# Mutating a nanobody against a lipoate–protein ligase

The target is a lipoate–protein ligase from the TACK group of archaea, possibly just one domain of the enzyme. The site combines strands, short loops and one face of a helix, and the binder is a 113-residue nanobody.

Target sequence: MRRTSMGKTLKVEMTMNVSEGRIVNVTISGDFFAYPSETLEELELEIRGKTVEEALKIIDDYEGRVKLVGASLQDVKQLIQQAGREKPDRKSPA

Starting nanobody: QVQLQESGGGLVQAGGSLRLSCAASGNISGTSNEGWYRQAPGKEREFVAAISWDGETIYADSVKGRFTISRDNAKNTVYLQMNSLKPEDTAVYYCASGYRGYWGQGTQVTVSS

Backbone model:
């Protein structure tokens, strides 16, 4: 299933502390919009220091707090889960 | 790569209307999601409205019912119809393509009381 076929590109860049299994930083970008815009930034800040599993639960709590067009929070969850399985420094072009 | 060109800004009296245009070039497939932000002097940039490639829209609460975003896919152009303008709508309006994506140079809208 190609996520980009509907909104072109959704990108998640994630840095992890591998020894602890915790997220250091995450940045979400792509061909979509979110309102309130600051709520998505709050999400990024809230998942710092969390495991991937904890982050997925936090994202679920945001479903009613931010509206997206061109992408979904479920897409973001899938990309974070995938990024948690990849090695560091695997990045899409910016 | 997407190039965005805004037009339609200007000076208008409170209660008046303006129509902003955002022409996109480069990727002209018509599959991009586009929107508008604004920034008033001394304030942070805020979201105004967005439209997805399939026509779904979002509006900030402060403009809902007064502003209408629309798209002409044949011209690869997005419009922001601004009605019932208030002095607090005074700002530079920026067209944007995507979240943390591409931005236009902005167009000034000034609403006098």
């Amino acid at each position: 299933m190609r996520r980009t076929s509907m909104g072109k590109t959704l990108k998640v860049e994630m840095t992890m502390n591998v020894s602890e299994g915790r997220i250091v930083n995450v940045t979400i970008s792509g061909d979509f919009f979110a309102y309130p815009s600051e709520t998505l930034e709050e999400l990024e800040l809230e998942i710092r220091g969390k495991t991937v599993e904890e982050a997925l639960k936090i994202i679920d709590d945001y479903e009613g707090r931010v509206k997206l067009v061109g992408a979904s929070l479920q897409d973001v969850k899938q990309l974070i889960q995938q990024a948690g399985r990849e090695k560091p420094d695997r990045k899409s072009p910016a | 790569q997407v190039q965005l060109q805004e037009s339609g800004g200007g000076l208008v009296q409170a209660g008046g209307s303006l129509r902003l245009s955002c022409a996109a070039s480069g990727n002209i497939s018509g599959t991009s999601n586009e929107g508008w932000y604004r920034q008033a002097p001394g304030k942070e940039r805020e979201f105004v409205a967005a439209i997805s490639w399939d026509g779904e829209t979002i509006y900030a609460d402060s403009v809902k019912g007064r502003f209408t975003i629309s798209r002409d896919n044949a011209k690869n152009t997005v419009y922001l119809q601004m009605n019932s303008l208030k002095p607090e709508d005074t700002a530079v309006y920026y067209c944007a393509s995507g979240y943390r994506g591409y931005w236009g140079q902005g167009t000034q809208v000034t609403v006098s009381s």

Every structure and outcome here comes from computation, with no assay behind it. Each design is compared with the template, the best design so far. Residues are numbered sequentially along each chain, without an antibody numbering scheme.

## Design 1: S52D and G98I

Do S52D and G98I strengthen the nanobody's modelled hold on the target?

Prediction: No, binding gets far weaker. In the template, Ser52 in CDR2 rests against target Val69, while Gly98 in CDR3 skims the target from Gly30 to Phe33. The mutant cannot be placed reliably. A charge beside valine or bulk in place of glycine could each be responsible.

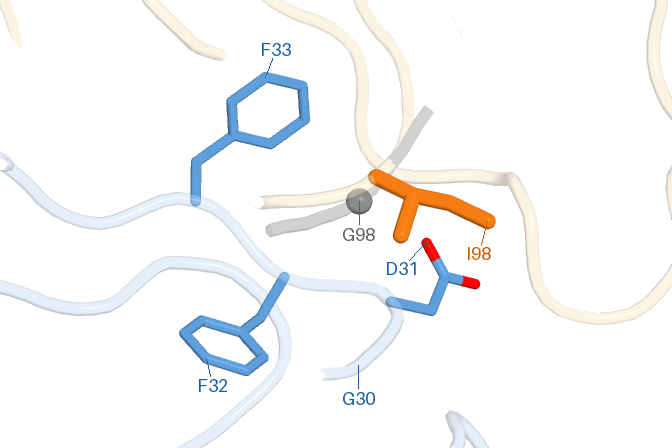
G98I beside target Gly30 to Phe33, with the old side chain gray, the new one orange and target residues blue. Dashes in these pictures mark polar contacts in a single prediction; some don't hold up in repeat predictions, and the text doesn't count them.

## Design 2: N27D and S52I

Which direction does predicted binding move with N27D and S52I?

Prediction: Downward. The binder's Asn27, in CDR1, has no lasting contact with the target, whereas Ser52 meets target Val69. Isoleucine may be too large there, but the mutant's placement is uncertain and neither mutation is tested alone.

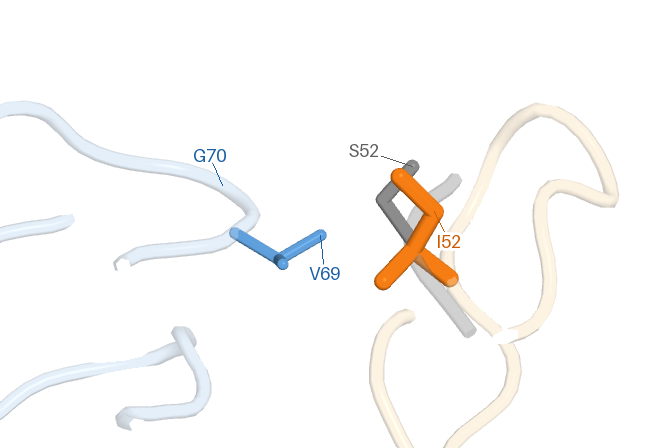
S52I with target Val69 and Gly70.

## Design 3: Y99K

Would dropping Y99K from the panel mean missing a better predicted binder?

Prediction: No, binding declines. Like tyrosine, lysine at this CDR3 position forms backbone hydrogen bonds with target Gly30 and Phe32 and lies against Phe32 and Leu40. Elsewhere, binder Asn33 loses a hydrogen bond to target Asp31, and binder Arg100 leaves target Thr27. An aromatic ring probably suits this hydrophobic patch better than a flexible, charged chain.

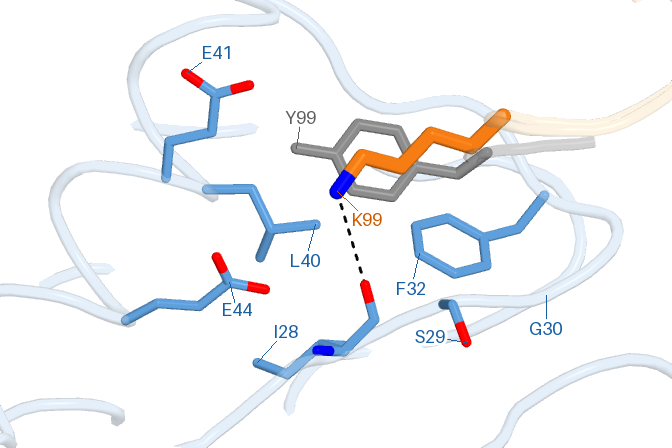
Y99K near target Gly30, Phe32 and Leu40.

## Design 4: R100I

Is modelled binding impaired by R100I?

Prediction: Yes, it is impaired. Arg100 in CDR3 touches target Thr27, hydrogen-bonds to the Ile28 backbone and forms a salt bridge with Glu44. Isoleucine only grazes target Gly30, and those lost interactions likely explain the decline. Target Asp31 also gains a hydrogen bond from the binder's Gly98 backbone and loses one from Asn33.

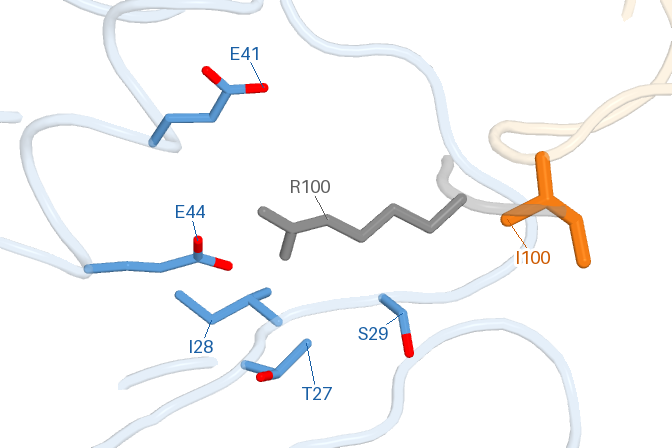
R100I with target Thr27, Ile28 and Glu44.

## Design 5: I58K and A96L

Do I58K and A96L tighten the predicted grip?

Prediction: No, it loosens greatly, and no trustworthy complex emerges. In the template, CDR2's Ile58 nestles against target Tyr35, Lys67, Leu68 and Val69, and CDR3's Ala96 meets target Phe33. The new lysine might repel Lys67, or the leucine might crowd Phe33.

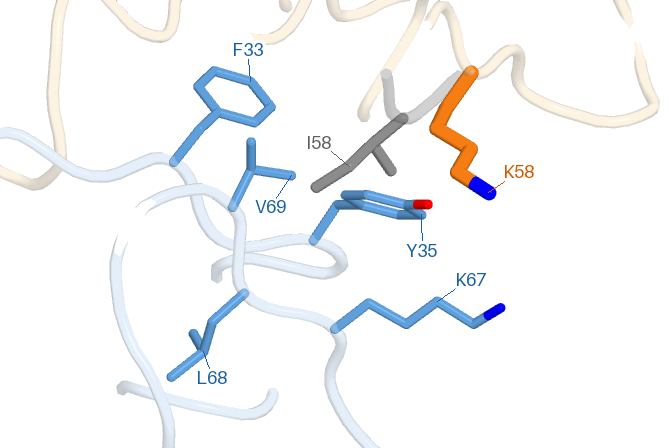
I58K among target Tyr35, Lys67, Leu68 and Val69.

## Design 6: R100Y

Which way does R100Y shift computed binding?

Prediction: Down, with the binding geometry left in doubt. Tyrosine can donate a hydrogen bond, but it cannot replace arginine's salt bridge to target Glu44. Together with R100I, this suggests that size alone is insufficient here.

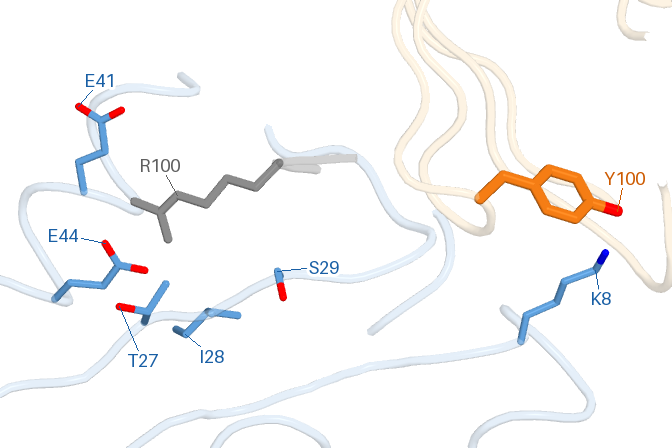
R100Y laid onto the template's pose, near target Thr27, Ile28 and Glu44.

## Design 7: G35L

Would skipping G35L cost us a stronger predicted binder?

Prediction: No, binding falls sharply. The binder's Gly35, in CDR1, only brushes target Phe33, and the leucine version finds no convincing fit. Binder Tyr37, Phe47, Ala50 and Ala96 already surround that ring, so glycine may provide the space it needs.

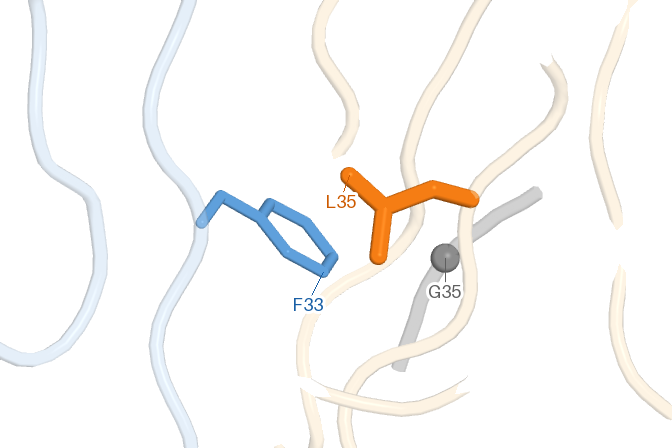
G35L next to target Phe33.

## Design 8: S32I

Does S32I harm modelled binding?

Prediction: No, it is preserved. The binder's Ser32, in CDR1, makes only glancing contact with target Asp31, and so does isoleucine. The extra hydrophobic surface apparently finds nothing useful to cover, and the template stays unchanged.

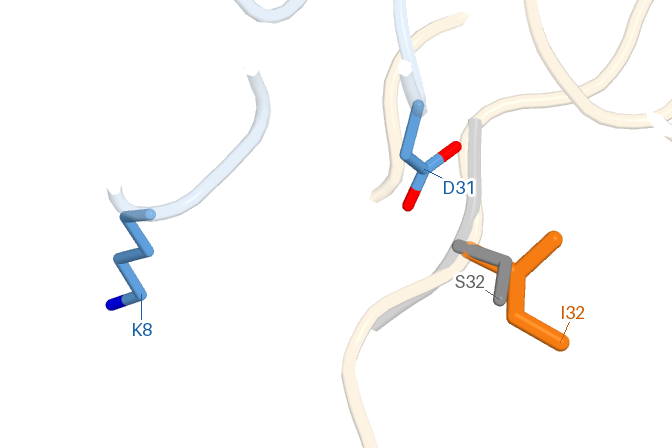
S32I near target Lys8 and Asp31.

## Design 9: Y59F and Y99V

Do Y59F and Y99V strengthen predicted binding?

Prediction: No, it stays roughly where it was, so the pair is not adopted. Position 59 in CDR2 grazes target Tyr35 with either ring. Val99 retains the backbone hydrogen bonds and the contact with target Phe32, but trades Leu40 for Phe33.

Binder Ile58 picks up target Phe33 and Ala34, and binder Asp61 settles against Tyr35, while Asn33 loses a hydrogen bond to Asp31. The flat result could hide opposing effects.

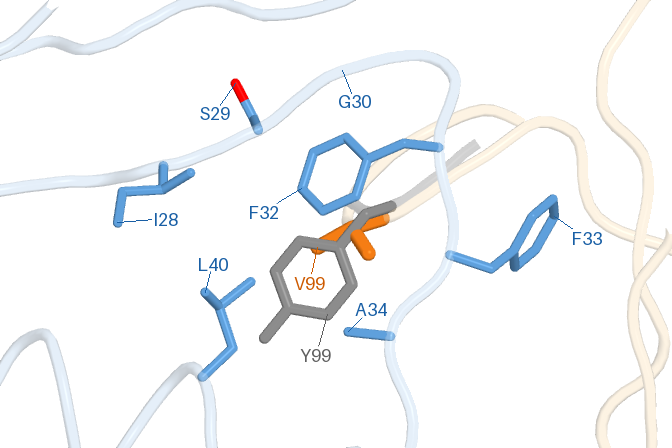
Y99V with target Gly30, Phe32, Phe33 and Leu40.

## Design 10: Y59F

Where does computed binding go with Y59F alone?

Prediction: Upward, and this becomes the template. Removing the hydroxyl leaves the marginal contact with target Tyr35 as it was, so the contacts do not explain the gain. The comparison does suggest that Y99V cancels this benefit in the previous design.

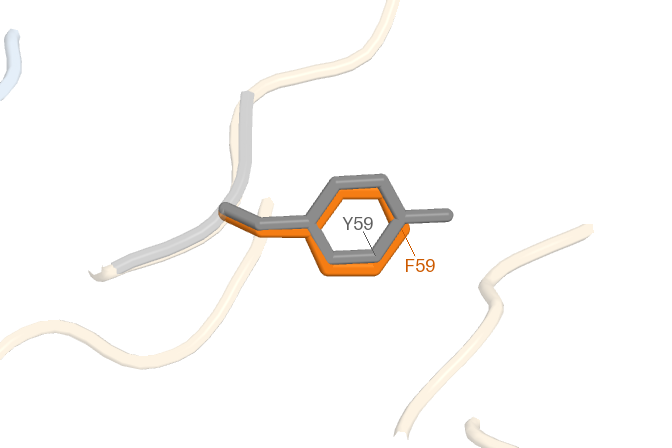
Y59F, with no target residue close enough to be drawn.

## Design 11: G98A

Would leaving out G98A mean overlooking a better predicted binder?

Prediction: No, binding declines. Alanine skims target Gly30 to Phe33 just as glycine does, so the contacts offer no explanation. Glycine may permit a backbone shape or close approach that helps neighboring Tyr99 pair with the target.

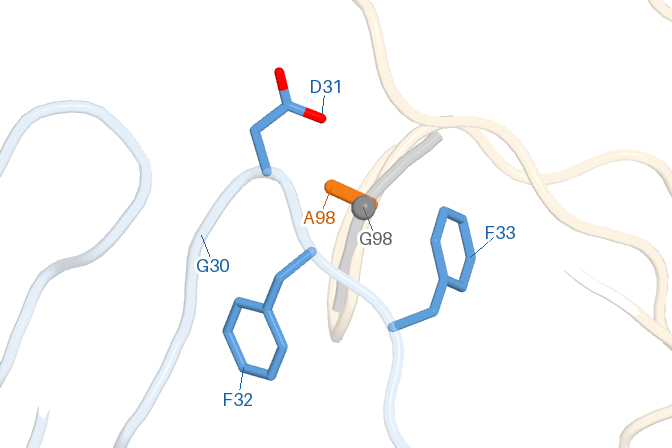
G98A alongside target Gly30, Asp31, Phe32 and Phe33.

## Design 12: A96D

Is predicted binding impaired by A96D?

Prediction: Yes, severely, and the nanobody has no dependable position on the target. Ala96 offers a methyl group to target Phe33. Aspartate would probably bury a charge against that ring, giving up its water with little in return.

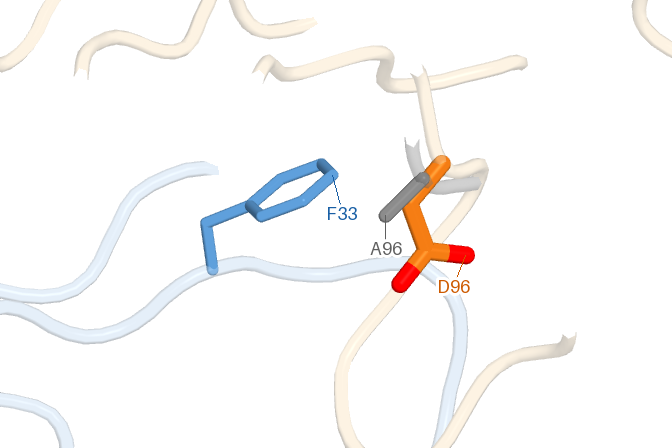
A96D beside target Phe33.

## Design 13: G30R

Does G30R improve the modelled hold?

Prediction: No, it stays about level, and the mutation is not kept. Arginine at this CDR1 position could in principle pair with target Asp31, but like glycine it makes only faint contact. Binder Ile58 gains a contact with target Phe33, to no clear benefit.

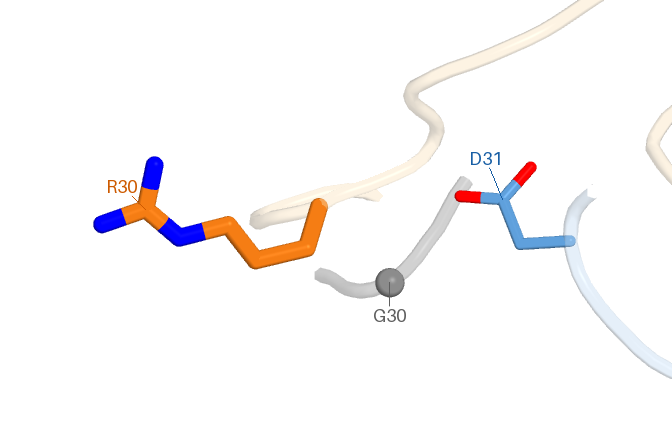
G30R near target Asp31.

## Design 14: S97I

Which direction does S97I take predicted binding?

Prediction: Downward. Ser97 in CDR3 lightly touches target Phe33. Isoleucine brushes Asp31 as well without fitting snugly against either, and binder Ile58 loses target Leu68. The branched side chain may nudge the nanobody out of position.

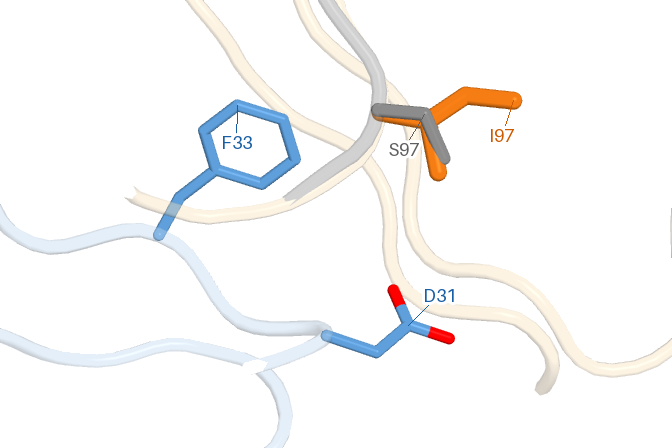
S97I with target Asp31 and Phe33.

## Design 15: S32K and I58L

Would dropping S32K and I58L mean missing a stronger predicted binder?

Prediction: Yes, the pair binds better, and both join the template. Binder Ser32 has a backbone hydrogen bond to target Asp31 in the Y59F template, and lysine keeps it. Leu58 still meets target Tyr35, Lys67 and Val69, but exchanges Leu68 for Ala34.

Binder Lys64 also comes near target Lys67, a potentially repulsive pairing. Leucine may fit better, or Lys32 may complement the acidic Asp31, but the two effects cannot be separated.

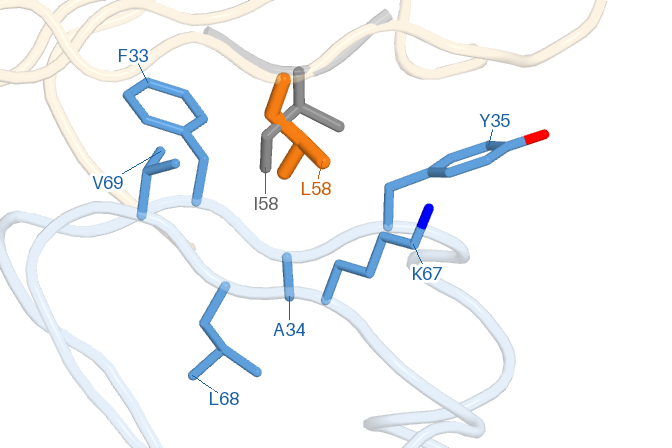
I58L among target Ala34, Tyr35, Lys67, Leu68 and Val69.

## Design 16: N33D and R100G

Do N33D and R100G damage computed binding?

Prediction: Yes, heavily, leaving no credible pose. In the template, CDR1's Asn33 hydrogen-bonds with target Asp31 and leans on Phe33. Aspartate would set one negative charge beside another, while glycine removes the side chain that bridges to target Glu44. Either could contribute.

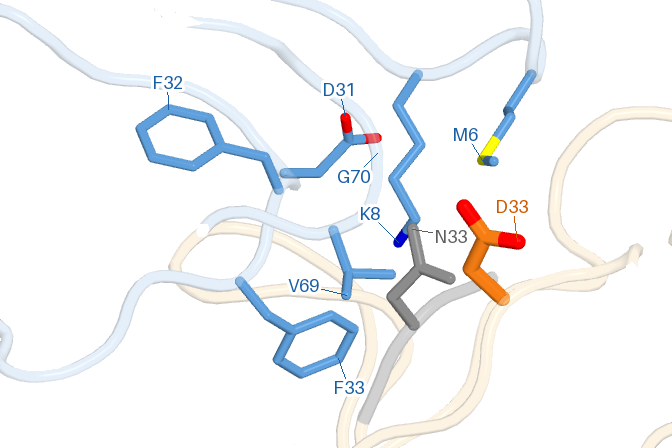
N33D near target Asp31 and Phe33.

## Design 17: S52T

Does S52T strengthen the predicted hold?

Prediction: Yes, and it is carried forward. In the current template, Ser52 only just reaches target Val69 and Gly70, whereas threonine sits firmly against Val69. Its added methyl group plausibly fills a small gap while keeping the hydroxyl, which both aspartate and isoleucine lack.

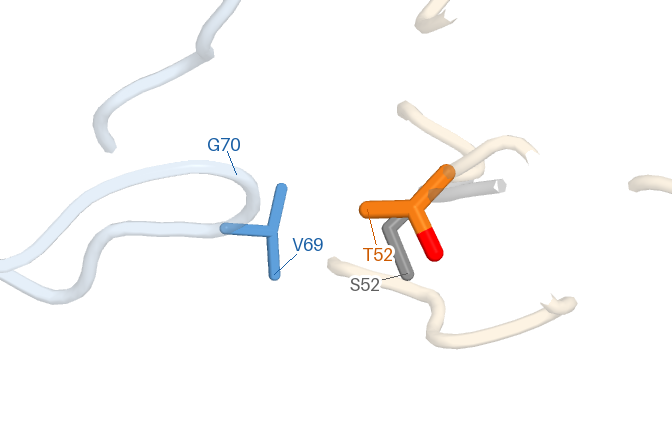
S52T with target Val69 and Gly70.

## The resulting nanobody: S32K, S52T, I58L and Y59F

The best design carries these four mutations. It is predicted to bind far better than the starting nanobody, though its modelled interface is only moderately certain.

Final sequence: QVQLQESGGGLVQAGGSLRLSCAASGNISGTKNEGWYRQAPGKEREFVAAITWDGETLFADSVKGRFTISRDNAKNTVYLQMNSLKPEDTAVYYCASGYRGYWGQGTQVTVSS

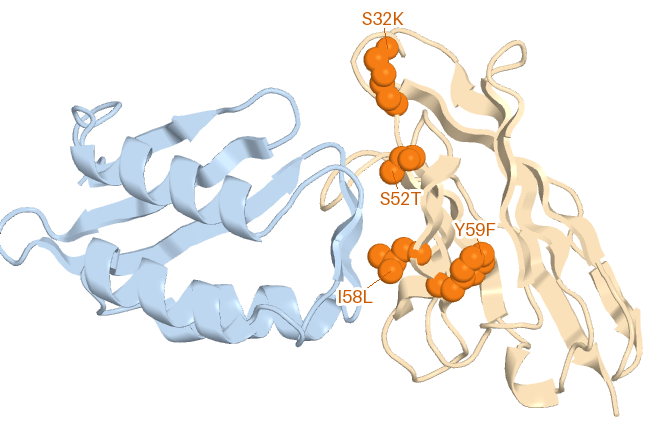
The whole final complex, with the target pale blue, the binder pale orange and the side chains that differ from the start as orange spheres.

## What this target wants

The predictions favor a roomy, uncharged pocket for target Phe33. Binder Tyr37, Phe47 and Ala50 line it, and Gly35 and Ala96 appear best left small. Leucine at 35 and aspartate at 96 are each heavily penalized.

In CDR3, they favor Gly98, Ser97 over isoleucine, and aromatic Tyr99, whose backbone pairs with target Gly30 and Phe32 and which also reaches Leu40. Arg100 supplies the positive charge for target Glu44, and neither isoleucine nor tyrosine substitutes for it.

In CDR2, the favored combination is threonine at 52 against target Val69, an aliphatic residue at 58 beside target Tyr35, and phenylalanine at 59, whose benefit is unexplained. In CDR1, Asn33 supplies hydrogen bonds to target Asp31, while binder positions 30 and 32 tolerate the larger residues tried.

Charges near the hydrophobic contacts at 52 and 58, and an acid at 33, deserve caution, although those mutations appear only in pairs. Overall, the predictions favor modest adjustments around the rim and avoiding added bulk or charge in the pocket around target Phe33.